# A nanobody against a streptococcal YopX family protein

The target, a YopX family protein from Streptococcus: MIPKFRVWDESRKIMGEVGKIDYVNRVVYSICNTHNDVCIPFDDSLLMQSTEFKDNCGEDIYVGDIVMLRYNGGEFEYYTVVSSDRDGYRLHNGKHGFLDLDCFSEDCIVRGNVYQDIRLLLESVEE

The starting nanobody, numbered sequentially along its chain: QVQLQESGGGLVQAGGSLRLSCAASGTTRRIWIMGWYRQAPGKERELVASIFIDGGTNYADSVKGRFTISRDNAKNTVYLQMNSLKPEDTAVYYCAVSRNPTSGGPGDFDYWGQGTQVTVSS

This is the structural model for those sequences.
């Protein structure tokens, strides 16, 4: 299975699809439909790996996505999609902690990502 | 480069309390996770507590109910309130942070402080 990625271009404030990762030169190439590929320095904190799971609407779920989920018949709440070597893919928010993605992916709706849409997470918390 | 400045360590008798603080500076990116590790002499470094940008917390079983982690996002500062201290809490406590929003574990940290000594006498 070949991994599929998106990359956040911090300087341009653009999310792009990764076409190439150059490990020797430590750069990532984002696909551009109308121009040459954009070269971005490698920073794994800016990469969104596909989880291979799909949400309720059939959209691919990526690490770093913000999803909406109704846990046990409650209200819709926002979660981030996270990963670790030990625990695999999970959902996280401050209210419910961690949930396994493989158990909940079909109940999720992708609404944004942590680079562009962090307000979804922070505005859902009363201040 | 993120700079971490720790304070609040020291010597305290068993049953006492201390409050650790750690201020992060040198970054315009959001700090996603902040937390504390400790390392006692002859032991491996262990996660004590961590807190996500949205306030979600995680604690080691050995400190649960005695320690409270909190953060001030406006000041990029994390706090560890340590109550009911025991001699086995004696360690160097390290502040740590991550700017990686995709971290799936409470221990995925990018930057580390120099550490502050906490000594609990019996």
């Amino acid at each position: 299975m070949i991994p599929k990625f998106r990359v956040w271009d911090e300087s341009r404030k653009i999310m792009g699809e990764v076409g190439k990762i150059d490990y020797v030169n430590r750069v990532v190439y984002s696909i551009c439909n109308t121009h040459n590929d954009v070269c971005i320095p490698f920073d794994d904190s800016l990469l969104m790996q596909s989880t291979e799971f799909k949400d309720n609407c059939g959209e691919d779920i990526y690490v770093g996505d913000i999803v909406m989920l109704r846990y046990n018949g409650g209200e819709f709440e926002y979660y981030t999609v996270v990963s670790s070597d030990r625990d695999g893919y999970r959902l996280h928010n401050g209210k419910h902690g961690f949930l396994d993605l493989d158990c909940f992916s079909e109940d999720c709706i992708v609404r944004g990502n942590v680079y562009q849409d962090i307000r979804l997470l922070l505005e859902s918390v009363e201040e | 480069q993120v700079q971490l400045q720790e304070s609040g360590g020291g010597l305290v008798q068993a049953g006492g309390s201390l409050r650790l603080s750690c201020a992060a500076s040198g970054t315009t990116r959001r700090i996603w996770i902040m937390g504390w590790y400790r390392q006692a002499p002859g032991k491996e470094r262990e996660l004590v507590a961590s807190i996500f940008i949205d306030g979600g917390t995680n604690y080691a079983d050995s400190v649960k109910g005695r320690f409270t982690i909190s953060r001030d996002n406006a000041k990029n500062t994390v706090y560890l309130q340590m109550n009911s201290l025991k001699p086995e809490d004696t360690a160097v406590y390290y502040c740590a942070v991550s700017r990686n929003p995709t971290s799936g574990g409470p221990g995925d940290f990018d930057y580390w402080g120099q550490g502050t000594q906490v000594t609990v006498s019996s």

All structures and outcomes here came from a predictive model, not from experiment, and may not reflect real binding.

## CDR3 and CDR2 around the target's S83 and H92

Let's begin with G56Y+T102E+G104D. In the binder's CDR2, G56 grazed target G94. In CDR3, T102 lay against target V63, and both T102 and G104 made backbone hydrogen bonds with target S83, with G104 also bonding to R90. The calculation strongly disfavored this design. It could not be placed reliably, perhaps because the new side chains crowded a close backbone pairing.

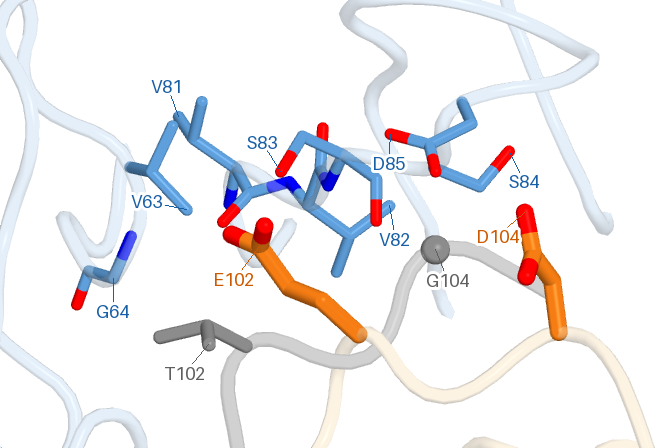
T102E and G104D near target V63 and S83, with the variant laid onto the earlier pose, old side chains in gray, new ones in orange and target residues in blue. The close-ups each come from a single predicted structure, whose polar contacts are dashed; only those that persist from model to model count as bonds in the text.

Next came F52L+P101V. The binder's F52 rested against target H92 and F98, and its P101 against V114 and Y115. This ranked worse than the starting design. The pose moved, bringing V101 to target V63, G64, V82 and S83, while L52 kept only H92 and binder W32 left the target helix at I118 and L121. The lost nonpolar contacts may have outweighed the gains.

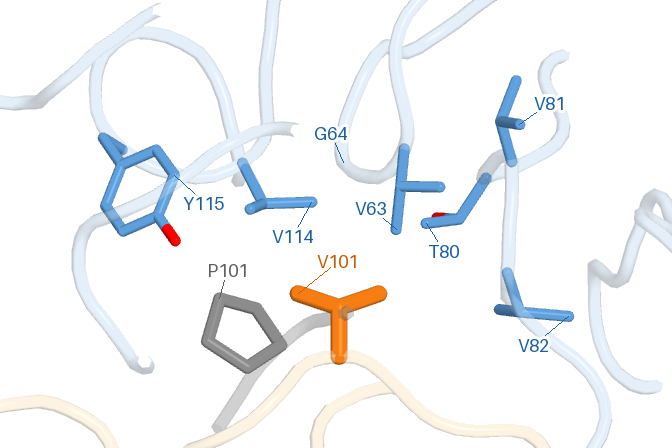
P101V with target V63, G64, V82, V114 and Y115.

In D54Q+N100D, the binder's D54 had been hydrogen-bonded to the backbone of target G94, and its N100 had touched S45. The pair underperformed in silico. Q54 reached target L121 instead, D100 found no stable partner, and binder R29 lost its bonds to D43 and S45. An added negative charge near the target's acidic D43 and D44 was plausibly unwelcome.

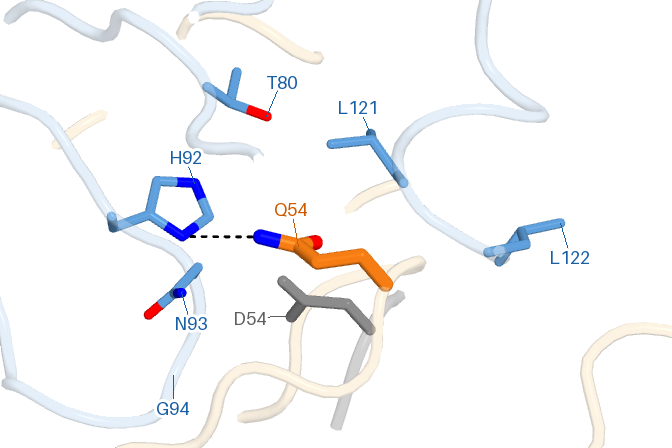
D54Q with target H92, G94 and L121.

F52G+G104M removed the binder ring that met target H92 and F98, and gave a side chain to the glycine bonded to S83 and R90. It was predicted to be severely damaging. No trustworthy complex emerged, and either lost packing or a crowded CDR3 could have been responsible.

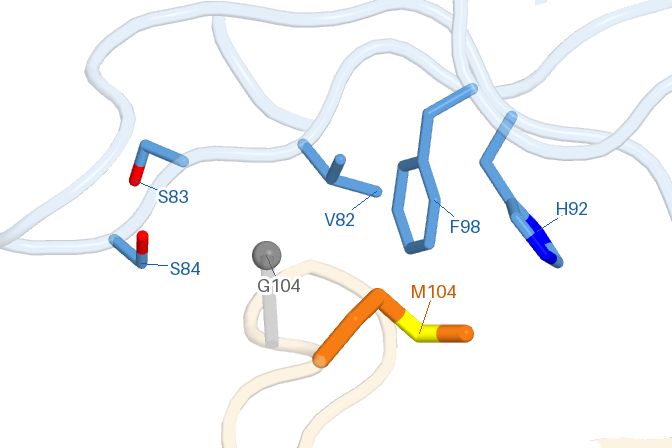
G104M with target V82, S83, S84, H92 and F98.

F52W+D54N+G104K altered those same two positions, along with the aspartate bonded to target G94. It ranked far worse, again with no dependable pose. Notice that acidic, nonpolar and basic replacements for G104 had all ended this way. That suggested little room for a side chain, although none was tested alone.

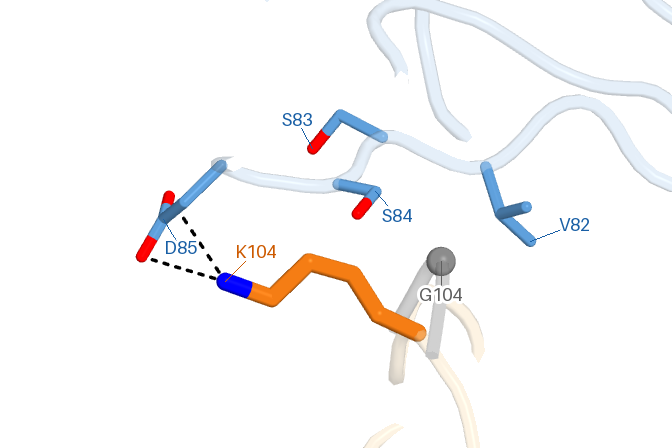
G104K with target V82, S83, S84 and D85.

Now consider T28S+N100R+S103T. The binder's T28 had no lasting contact, N100 touched target S45, and S103 only skimmed V82 and S83. The calculation strongly favored this design, and it became the running best. In a shifted pose, T103 paired its backbone with target S83 and nestled against S84, R90 and F98. R100 lay along target D44 and S45, while S28 brushed E10. Binder W32 exchanged V114, I118 and L121 for V82, and I53 picked up I118. Threonine's extra methyl and arginine's charge beside an acidic patch may both have helped, but their shares could not be separated.

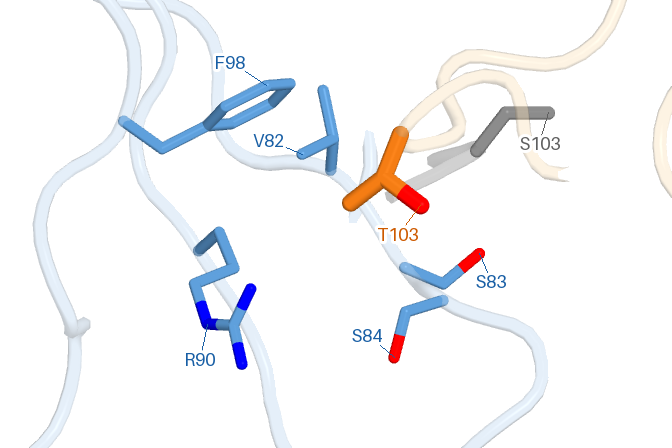
S103T with target S83, S84, R90 and F98, the old binder laid onto the new pose.

## The target's I118 helix and its neighbors

On that new background, F52L+I53T changed two adjacent CDR2 residues, which had covered target H92 and F98, and I118, respectively. The design underperformed badly in silico, and the model could not settle on a complex. Both side chains shrank and one became polar, which probably left too little nonpolar surface.

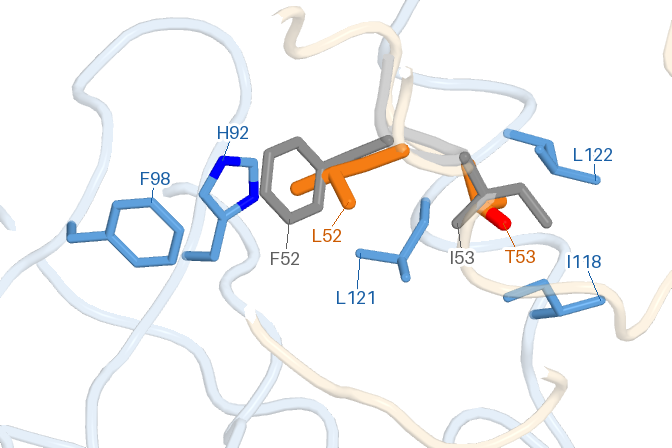
I53T and F52L with target H92, F98, I118 and L122.

D54L+T102K followed. The binder's D54 now hydrogen-bonded to target H92 as well as G94, whereas T102 only grazed V82 and S83. These mutations were predicted to be very damaging. The placement was uncertain, so there were no new contacts to read. Leucine's side chain could not have made aspartate's hydrogen bonds, though the lysine may also have interfered.

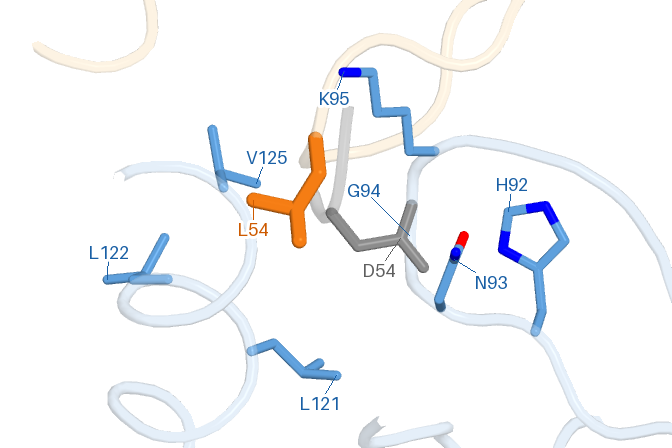
D54L with target H92, N93 and G94.

R30I+R99Y replaced two binder arginines. R30 in CDR1 had been in faint contact with target I118 and L122, and R99 in CDR3 had formed a salt bridge with D43. The pair was predicted to be advantageous and was carried forward as the running best. I30 settled against target I118, and Y99 against S45. This came despite losing the R99 salt bridge and another between binder R29 and target E10. A nonpolar side chain plausibly suited the helix better than a charged one, although the tyrosine may have contributed too.

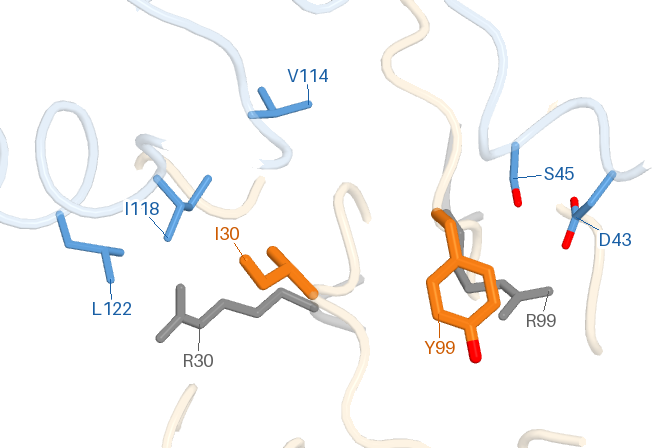
R30I and R99Y with target D43, S45 and I118.

With D54Q+G56T+T102F, we were back at the binder's D54, which engaged target H92, N93 and G94. G56 lightly touched H92 and G94, and T102 did the same at V82 and S83. The design ranked far below the running best. Q54 kept only the H92 bond, T56 met G94, and F102 met S83. Meanwhile, binder F52 lost target F98, and T103 lost R90. The larger residues seemed to have disturbed their neighbors' fit.

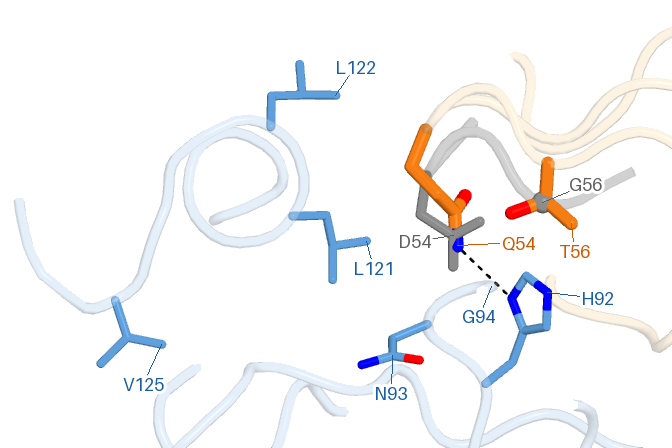
D54Q and G56T with target H92, N93 and G94.

I30V+F52L+I53W reworked the binder's nonpolar contacts: I30 with target I118, F52 with H92 and F98, and I53 with I118 and L122. The calculation heavily disfavored it. Yet all three positions kept their partners, and W53 added L121. The visible losses lay elsewhere, in the bond from binder D54 to target G94 and the contact of T103 with R90. Tryptophan's bulk may have nudged the binder out of position.

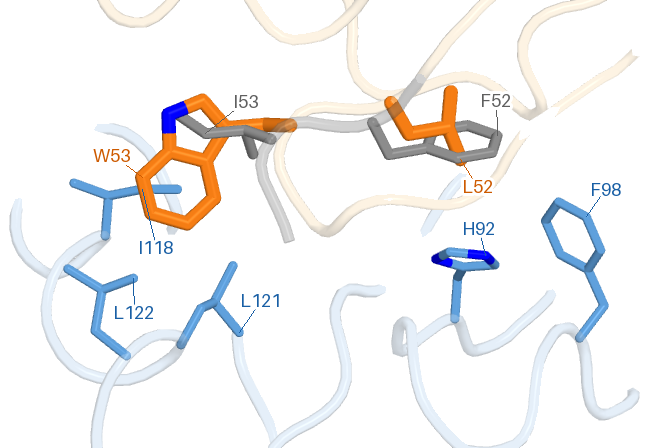
I53W and F52L with target H92, F98, I118, L121 and L122.

In I30F+G56L, larger side chains replaced the isoleucine on target I118 and the glycine skimming H92 and G94. This design ranked worse. F30 reached target I118 and L122, and L56 spread over H92, G94, G97 and F98. Binder W32 and D54 also gained packing against H92, while D54 lost N93. The interface looked fuller, so the contacts did not readily explain the result.

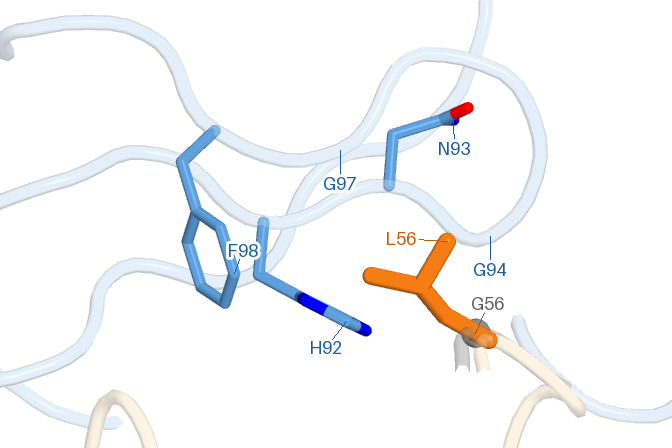
G56L with target H92, G94, G97 and F98.

## The target's acidic loops

F52L+G105Y combined a change at the ring on target H92 and F98 with one at a CDR3 glycine that just brushed D85. It underperformed by a wide margin in silico. Y105 reached target R86 and hydrogen-bonded to D87, but L52 lacked the F98 contact. Once again, binder D54 lost G94 and T103 lost R90. New contacts at the rim apparently could not make up for central ones.

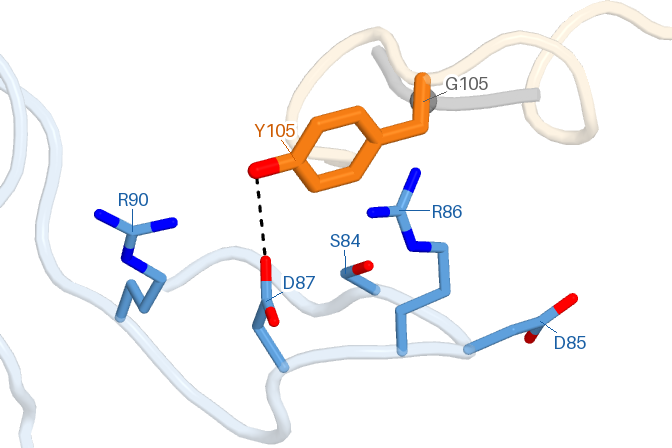
G105Y with target D85, R86, D87 and R90.

Then came R29T+G56L. The binder's R29 lay against target E10 and L46, formed a salt bridge with D43 and hydrogen-bonded to S45, while G56 grazed H92 and G94. The predicted effect was severely damaging. T29 managed only a hydrogen bond to target E10, and L56 lay on H92 and G94. Since G56L had done less harm alongside I30F, losing arginine's reach and charge was the likelier main cause.

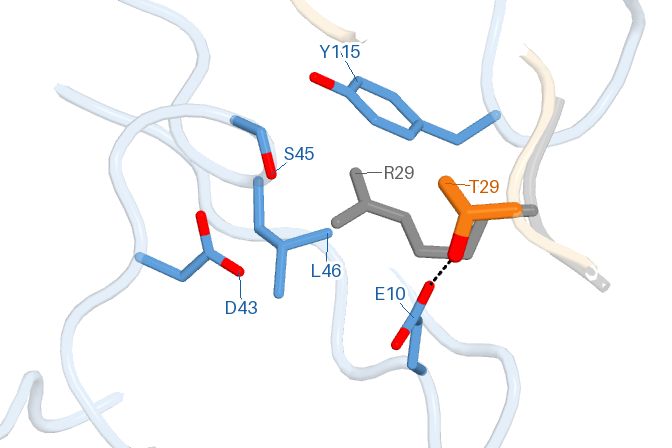
R29T with target E10, D43, S45 and L46.

R29Y+I53Y+P101R changed that same arginine, the isoleucine on target I118 and L122, and the proline that now touched G64 and paired its backbone with S83. The calculation strongly disfavored the combination. Y53 kept its helix contacts, but Y29 retained only target E10, and R101 moved to V114. Binder R100 also lost S45, and T103 lost R90. Both the CDR1 polar network and the CDR3 fit had eroded, which probably explained the fall.

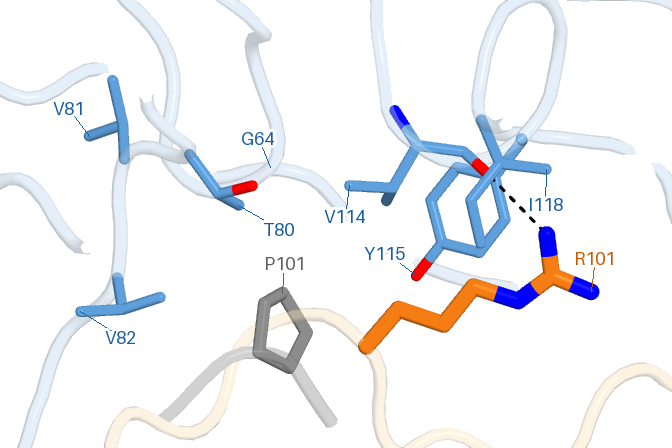
P101R with target G64, V82 and V114.

## What the target wants from a binder

The best design overall carried T28S+R30I+R99Y+N100R+S103T. It ranked far better than the start, with a confidently predicted interface.

Its sequence: QVQLQESGGGLVQAGGSLRLSCAASGTSRIIWIMGWYRQAPGKERELVASIFIDGGTNYADSVKGRFTISRDNAKNTVYLQMNSLKPEDTAVYYCAVSYRPTTGGPGDFDYWGQGTQVTVSS

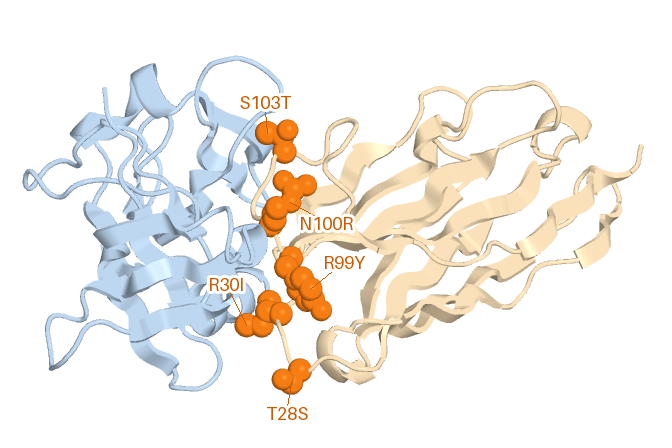
The whole final complex, with the target in pale blue, the binder in pale orange and side chains that differ from the start as orange spheres.

The predictions favored a CDR3 whose backbone paired with target S83 through P101 and T103, with the compact threonine also touching S84, R90 and F98. Beside the target's D43 to L46 stretch, they favored a long, positive side chain at binder position 29, supported by Y99 and R100 against S45.

The target's I118 helix suited medium-sized nonpolar residues, the binder's I30 and I53, while W32 covered target T80 and V82. Around target H92, the calculation preferred phenylalanine at binder position 52, reaching F98, and aspartate at 54, bonding to H92 and the G94 backbone.

The predictions argued against replacing R29, F52 or D54, putting aromatic bulk at 53, adding negative charge at 100, or enlarging G56, T102, G104 or G105. Because mutations always came in groups, each of these preferences remained an inference. Across the designs, extra contacts at the edges were not favored when the central ones slipped.